Designing a minibinder against a RidA family protein

The surface this binder covers is a patch of helices and connecting loops on its target, a RidA family protein. The binder is a 76-residue miniprotein that lays its first helix across that patch. All structures and binding effects described here are predicted by computer rather than measured.

Target sequence: MIQTTGPGVDGTQITVDNPPSAPQPLSPYNSQVARVEHADGSALLFVSGQIAEGVTVAEQTRGIFETIAALLEAHGATLADVISIRTCLTDIGTLDEYGTVRRQFLTGTPPTSMTFEVPRLFRAEARVEVEVVAAVSPRSRPAV

Starting binder sequence: VTIYLDSSMDEPAQERFLRIMFRAAARASAARAAAGADDGAPDVRVEPAGPDPPTDEQRRRVLEFGRRYGLRVEFD

Modelled complex:
Amino acid sequence: MIQTTGPGVDGTQITVDNPPSAPQPLSPYNSQVARVEHADGSALLFVSGQIAEGVTVAEQTRGIFETIAALLEAHGATLADVISIRTCLTDIGTLDEYGTVRRQFLTGTPPTSMTFEVPRLFRAEARVEVEVVAAVSPRSRPAV
Amino acid sequence: VTIYLDSSMDEPAQERFLRIMFRAAARASAARAAAGADDGAPDVRVEPAGPDPPTDEQRRRVLEFGRRYGLRVEFD
């Protein structure tokens, strides 16, 4: 059910945090996770674009998904809950290297996806950046 | 849940990877059990991510994760 927002009656809550169990944001001007929670406990999780250390695209991609997994876990989600992914590469020629690692972490139904090349990322050594949205279902009720 | 295991990963990287994937598998298994949907299939099926199969040590590590999380594991 889609509820429209209104003063306090629709139960939609928006929170923004930096879970201490995961890497902190690289800038004071952005947060790691925004949670849009519906009254029934379902939620959308918007995870900031992540970069990671590593010499290769494969190493950076692995660190990125490790960080995303930690951010999702702090919100009761896993990588299986990712519904949308956007990826920036500084060299599109590394797409297969990135994709090989990505497929190890995202093994279920694939999310919606956009991948494109950019001239530079936030850090000079960063060759990959990944942003995700995840959907969290309400907790299952106990069987009667 | 299918886990694609890259046997060329170093041990610390593989440990971090398995922890992530087994936590996800445990949540999926608990959700299936709570919904009464357990069909007897393994909770985790392991396939190679590349051309090389897992070593005997890597297989034992994966089985140890299965015991730790209470999940049935099969290799393919």

In the starting model, that helix meets the target's E66, A69, E73, T78, Q104 and F105. The binder's first strand lies against target T107, and its loops reach target R62 and Q104. Each candidate makes one or two replacements in the template, meaning the best design so far, and is compared with it. Replacements are always in the binder.

1. Q: The binder's I20 rests against target E66 and A69, while M21, next along the first helix, only brushes target Q104, F105 and T107. What follows from I to R at position 20 with M to I at position 21? A: The pair is predicted to be very harmful, and the template stays. The candidate cannot be placed reliably on the target. A long, charged arginine may fit poorly where isoleucine sat, but either replacement could be responsible.

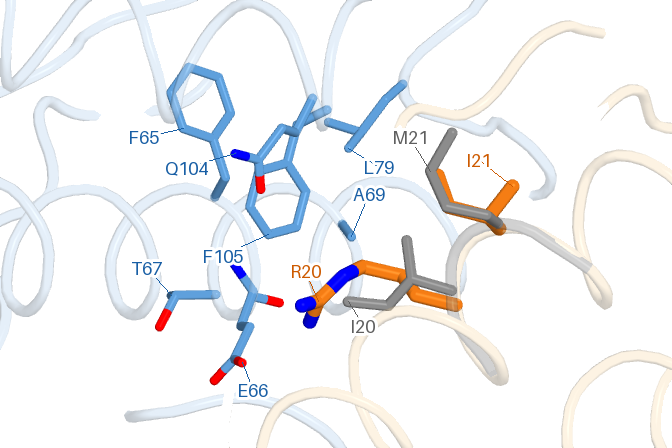
I to R at position 20 and M to I at position 21, overlaid on the template's pose near target E66, A69 and F105, with old side chains gray, new ones orange and target residues blue. Dashes in these pictures mark polar contacts in a single prediction; only those that persist from model to model count as bonds in the text.

2. Q: The binder's F17, also in the first helix, lies against target Q104 and F105. How does F to I at position 17 fare? A: Computed binding goes down sharply. Isoleucine still touches both residues, but binder M9 loses its contact with target R62. A smaller, branched side chain probably cannot supply the broad surface of a flat aromatic ring.

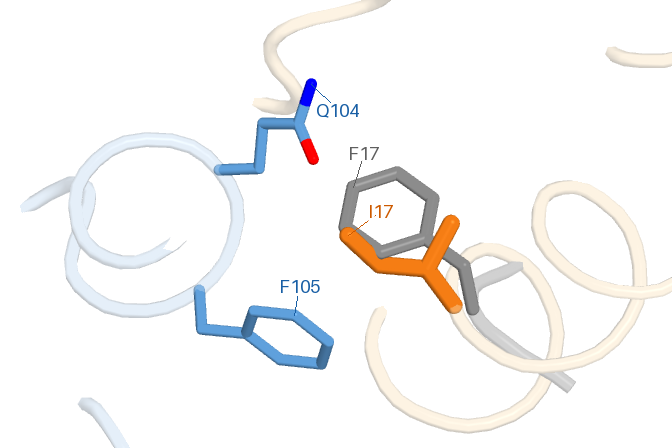
F to I at position 17, beside target Q104 and F105.

3. Q: Farther along the helix, the binder's R27 leans on target T78. What does R to I at position 27 do? A: It is predicted to weaken binding. Isoleucine only grazes target T78 and R141. The likely cost is arginine's reach and charged tip, which suit this polar part of the surface.

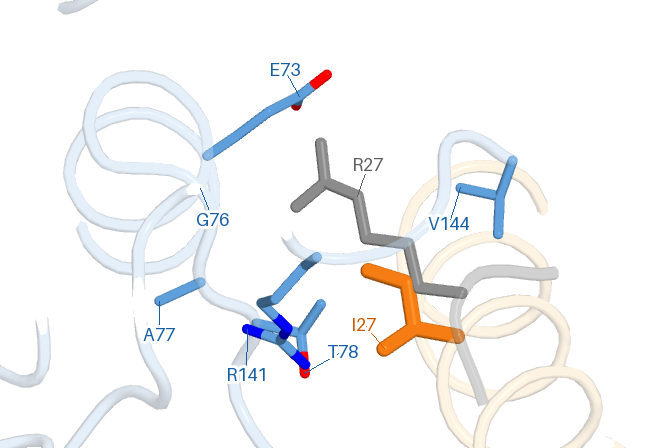
R to I at position 27, with target E73, G76, T78 and R141 among the nearby residues.

4. Q: The binder's A13 has no lasting contact with the target, and M21 sits lightly by target Q104, F105 and T107. What about A to F at position 13 with M to R at position 21? A: This is a far poorer predicted binder, with no dependable placement on the target. Added bulk at 13 or added charge at 21 might be the cause, and this candidate cannot separate them.

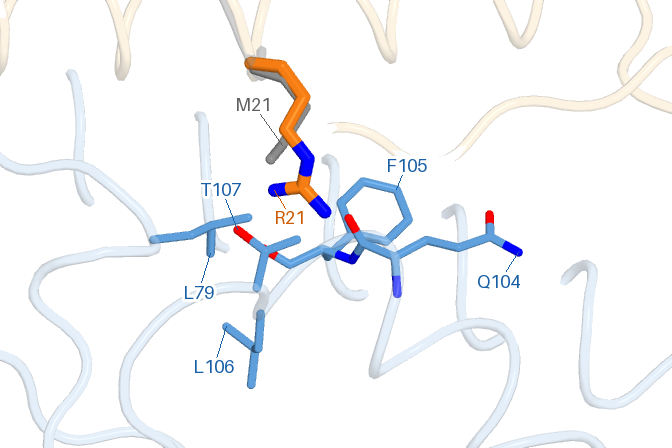
M to R at position 21, overlaid on the template's pose near target L79, Q104, F105 and T107.

5. Q: F to Y at position 17 adds a hydroxyl to the binder ring that meets target Q104 and F105. What is the effect? A: It is predicted to weaken binding greatly. Tyrosine keeps both contacts and forms a hydrogen bond to the backbone of Q104, yet binder M9 leaves target R62 and binder A49 leaves target Q104. Accommodating the hydroxyl may shift the whole binder, so a new hydrogen bond need not be a net gain.

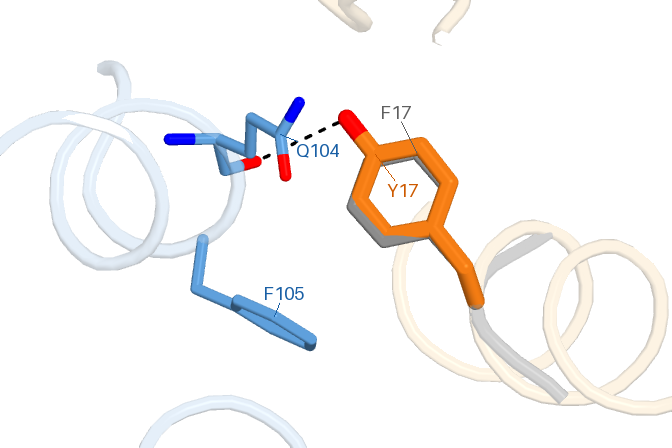
F to Y at position 17, next to target Q104 and F105.

6. Q: With binder I20 against target E66 and A69, and M21 skimming target Q104, F105 and T107, how do I to H at position 20 and M to L at position 21 perform? A: Computed binding falls a long way, and the model finds no convincing arrangement of the complex. Leucine is chemically close to methionine, which makes the polar histidine the likelier suspect, though neither is tested alone.

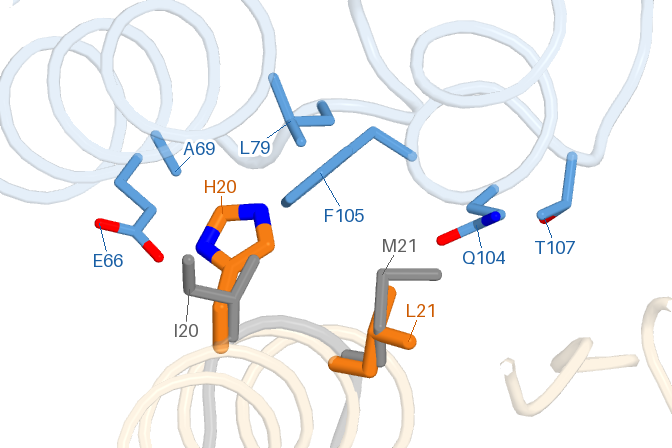
I to H at position 20 and M to L at position 21, superposed on the template's pose near target E66, A69, F105 and T107.

7. Q: The binder's F17 contacts target Q104 and F105, and its R27 contacts target T78. What happens with F to I at position 17 and R to Y at position 27? A: Together they are predicted to be very harmful. The binder's position becomes uncertain. Isoleucine at 17 is already costly alone in candidate 2, and tyrosine at 27 does not rescue it.

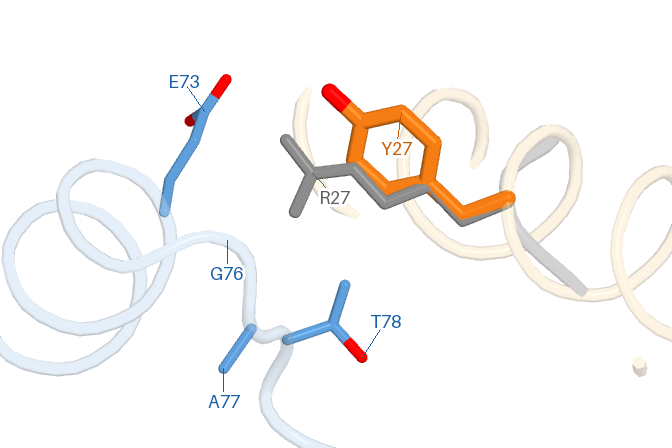
R to Y at position 27, overlaid on the template's pose beside target E73, G76, A77 and T78.

8. Q: The binder's M21 makes only glancing contact with target Q104, F105 and T107. What comes of M to E at position 21 by itself? A: The candidate is a much poorer predicted binder and has no trustworthy docked position. So slight a contact hardly explains the loss. Perhaps a negative charge is unwelcome near the ring of F105, or methionine helps support the binder's own fold.

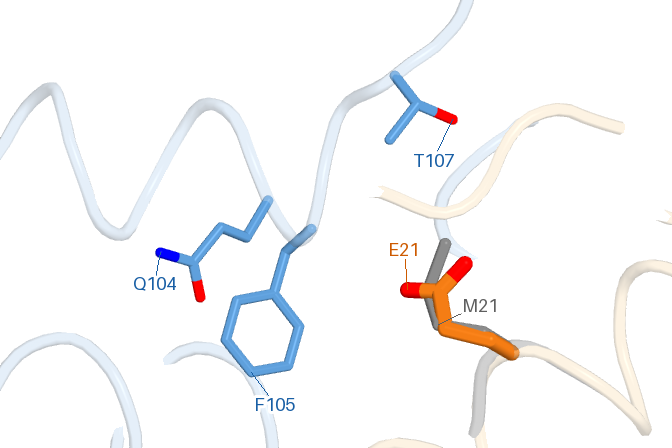
M to E at position 21, superposed on the template's pose near target Q104, F105 and T107.

9. Q: I to A at position 20 shortens the binder side chain lying against target E66 and A69. How does the design respond? A: Computed binding drops steeply, and the complex is no longer modelled with confidence. Alanine suits a helix and adds no charge, so the probable cause is the loss of isoleucine's nonpolar bulk.

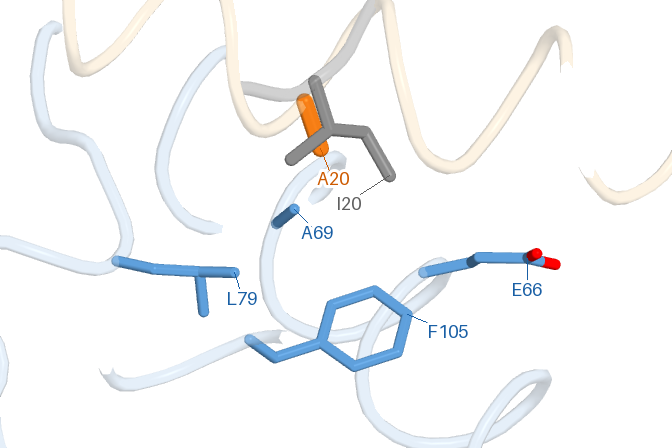
I to A at position 20, with target E66, A69, L79 and F105.

10. Q: The binder's A24, a helical turn beyond I20, touches target T78. What does A to I at position 24 bring? A: It is predicted to strengthen binding, and this candidate becomes the template. Isoleucine keeps the contact with T78 and extends to target A80. It probably fills space that alanine leaves open, covering the small nonpolar surfaces of both residues.

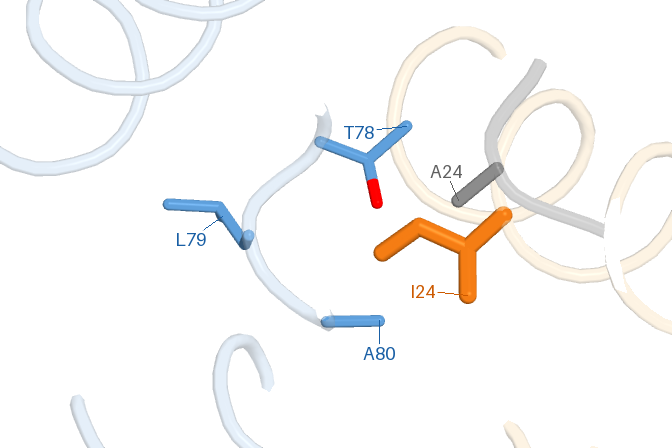
A to I at position 24, beside target T78, L79 and A80.

11. Q: In the template, now carrying I24, binder R16 lies along target E66 and forms a salt bridge with it, while I20 meets target E66 and A69. What about R to H at position 16 with I to H at position 20? A: The pair is predicted to be very harmful, leaving no reliable binding arrangement. Histidine is shorter than arginine and mostly uncharged, and it is more polar than isoleucine, so both positions may contribute.

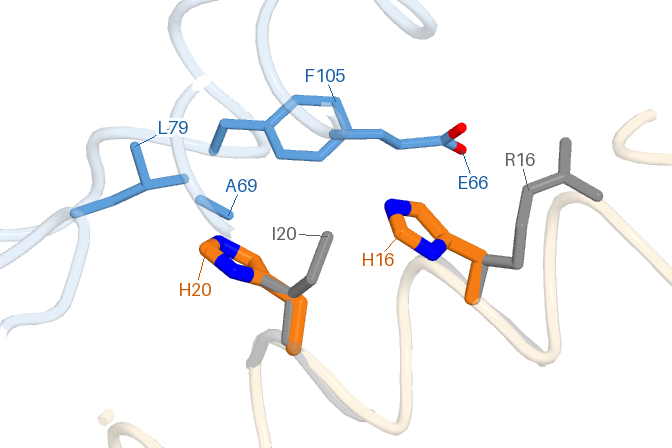
R to H at position 16 and I to H at position 20, overlaid on the template's pose near target E66, A69, L79 and F105.

12. Q: In this template, binder R27 rests on target T78, hydrogen-bonds to the backbone of target G76 and forms a salt bridge with target D81. Binder F17 still meets target Q104 and F105. How do F to Y at position 17 and R to L at position 27 fare? A: Computed binding goes far down, and the binder cannot be confidently positioned. Tyrosine at 17 is costly in candidate 5, and leucine can make neither of arginine's polar bonds, but their shares of the loss are unknown.

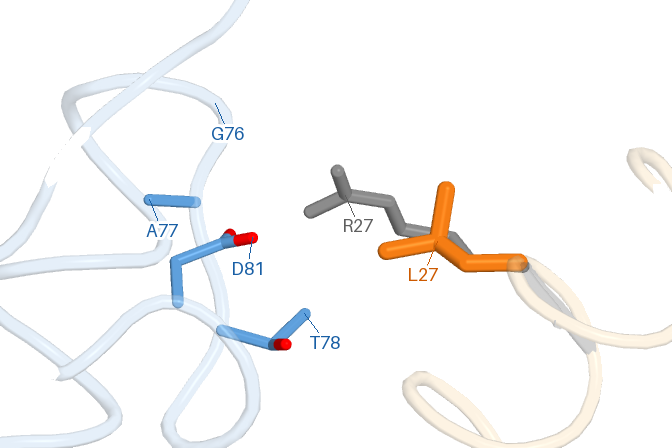
R to L at position 27, superposed on the template's pose by target G76, A77, T78 and D81.

13. Q: What does R to Y at position 27 do alone, replacing the binder arginine that engages target G76, T78 and D81? A: It is predicted to weaken binding severely. No credible placement emerges. Tyrosine can donate a hydrogen bond, but it is stiff and has no positive charge to pair with D81. As with isoleucine in candidate 3, the site seems to prefer a long, flexible, basic side chain.

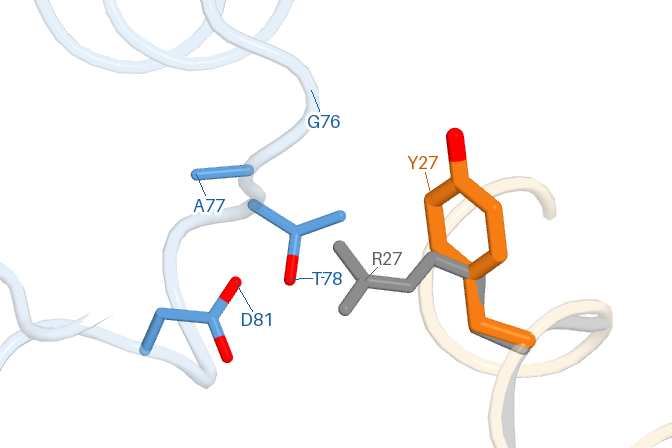
R to Y at position 27, overlaid on the template's pose near target G76, A77, T78 and D81.

14. Q: I to T at position 20 puts a smaller, polar, similarly branched side chain where the binder meets target E66 and A69. What results? A: A far poorer predicted binder. Threonine touches target F105 instead, while binder M21 gains contact with F105 and binder I24 with target L79. Meanwhile, binder R19 loses a salt bridge to target E73, R23 loses its packing against E73, and R27 loses its salt bridge to target D81. The helix seems to settle differently without isoleucine's nonpolar bulk, at the expense of its charge pairs.

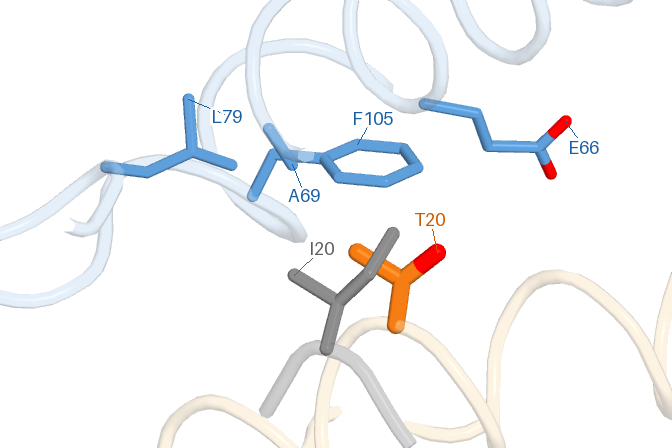
I to T at position 20, among target E66, A69, L79 and F105.

15. Q: In the template, Y4 on the binder's first strand just brushes target R103 and Q104, and V62 in its second helix has no steady contact with the target. What follows from Y to L at position 4 with V to A at position 62? A: The pair is predicted to be harmless but no improvement, so the template stays. Leucine settles against R103, and the alanine remains out of contact. The closer packing may be worth little, or the other replacement may offset it.

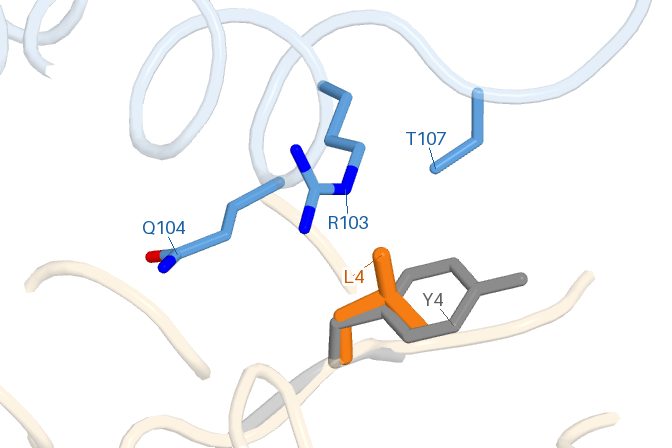
Y to L at position 4, near target R103, Q104 and T107.

16. Q: Binder Y4 grazes target R103 and Q104, while A28 in the first helix makes no lasting target contact. How does Y to L at position 4 do alongside A to Y at position 28? A: Computed binding is about level, and neither replacement is kept. Leucine lies against both R103 and Q104, while the new tyrosine finds no steady partner on the target. More contact does not automatically make a better predicted binder.

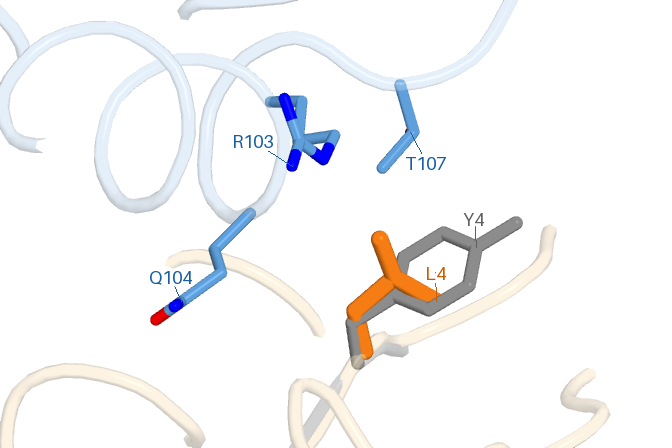
Y to L at position 4, with target R103, Q104 and T107 drawn.

17. Q: The binder's M9, in a loop, rests against target R62, and A28 does not engage the target. What about M to L at position 9 with A to Y at position 28? A: Predicted binding is essentially unchanged, and the template stands. Leucine keeps the contact with R62, and tyrosine again adds none. Either leucine or methionine can plausibly cover the hydrocarbon stem of that arginine.

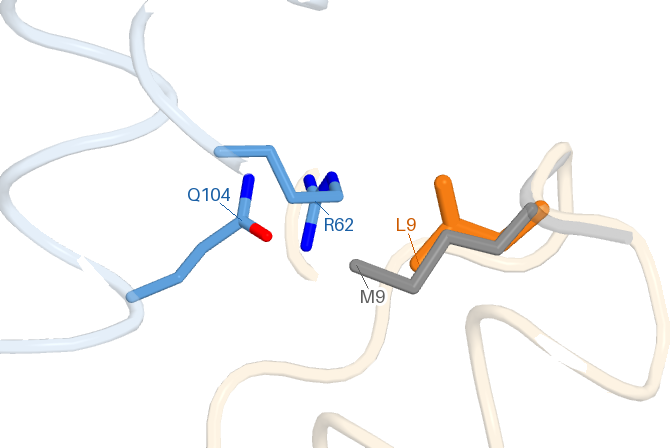
M to L at position 9, with target R62 and Q104.

18. Q: Binder Y4 lightly touches target R103 and Q104, and M9 lies on target R62. What happens when Y to L at position 4 joins M to L at position 9? A: The combination is predicted to be helpful and becomes the template. L4 sits against R103 and L9 against R62, each perhaps fitting an arginine's stem snugly. Neither replacement is tested alone, and the contacts do not explain why this pairing gains when their earlier pairings do not.

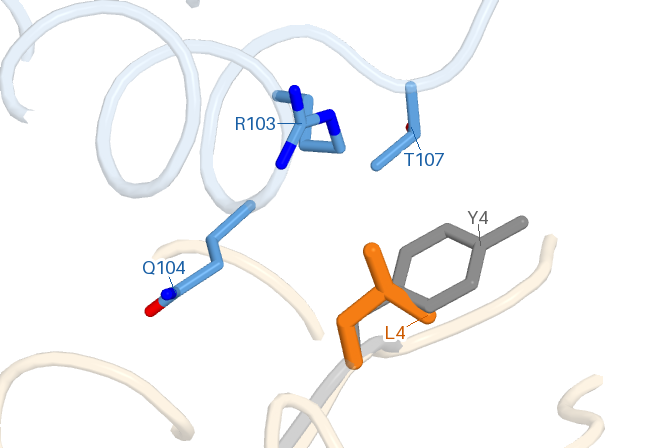
Y to L at position 4, shown beside target R103, Q104 and T107.

19. Q: The binder's A41 sits in a loop with no steady target contact. What does A to S at position 41 change? A: It is predicted to be harmless, with no clear gain, and is not kept. Serine also stays off the target, so this small change probably leaves the interface undisturbed.

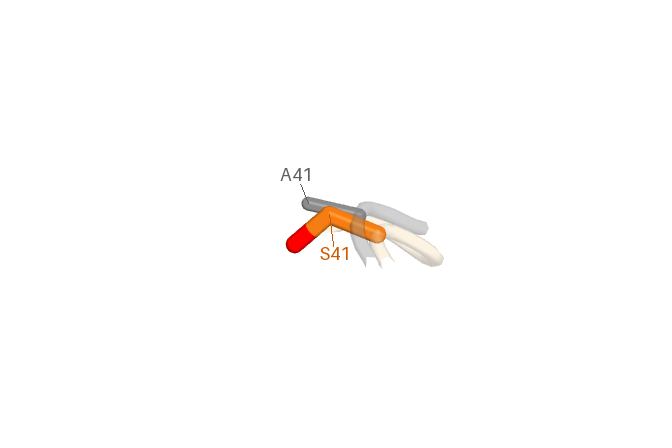
A to S at position 41, with no target residue close enough to be drawn.

The best design overall is candidate 18, which carries A to I at position 24, Y to L at position 4 and M to L at position 9. It is a far better predicted binder than the starting design, and its interface is modelled with confidence.

Final binder sequence: VTILLDSSLDEPAQERFLRIMFRIAARASAARAAAGADDGAPDVRVEPAGPDPPTDEQRRRVLEFGRRYGLRVEFD

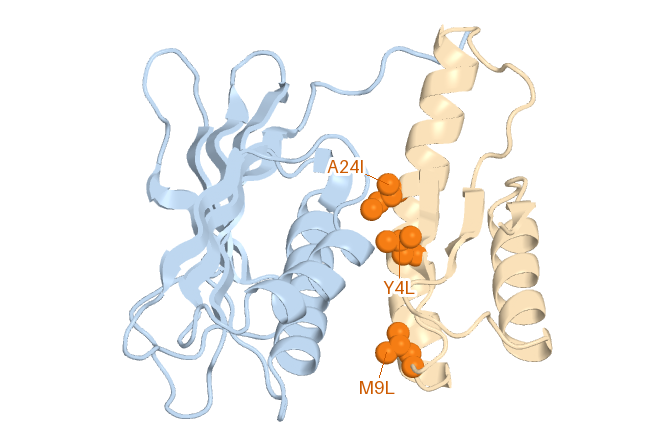
The whole final complex, with the target pale blue, the binder pale orange and the side chains that differ from the start as orange spheres.

What does this target want from a binder? The predictions favor a helix with a well-fitted nonpolar face. That means phenylalanine at 17 against target Q104 and F105, isoleucine at 20 against target E66 and A69, and isoleucine at 24 over target T78 and A80. Methionine at 21, which meets target T107 in the final model, is also worth keeping, since every candidate that replaces it fares much worse, although only glutamate is tested alone.

Around that face, the predictions favor arginines that pair with the target's acids: R16 with E66, R19 and R23 with E73, and R27 with D81. Of these, only position 27 is tested by itself. Outside the helix, the leucines at 4 and 9 are favored as a pair, against target R103 and R62. The final model also has binder D6 in a salt bridge with R62 and binder A49 against target Q104, both untested.

The predictions argue against shrinking position 20 or making it polar, against isoleucine or tyrosine at 17, against a negative charge at 21, and against uncharged side chains at 27. The replacements tried at 28, 41 and 62, away from the target, show no predicted benefit.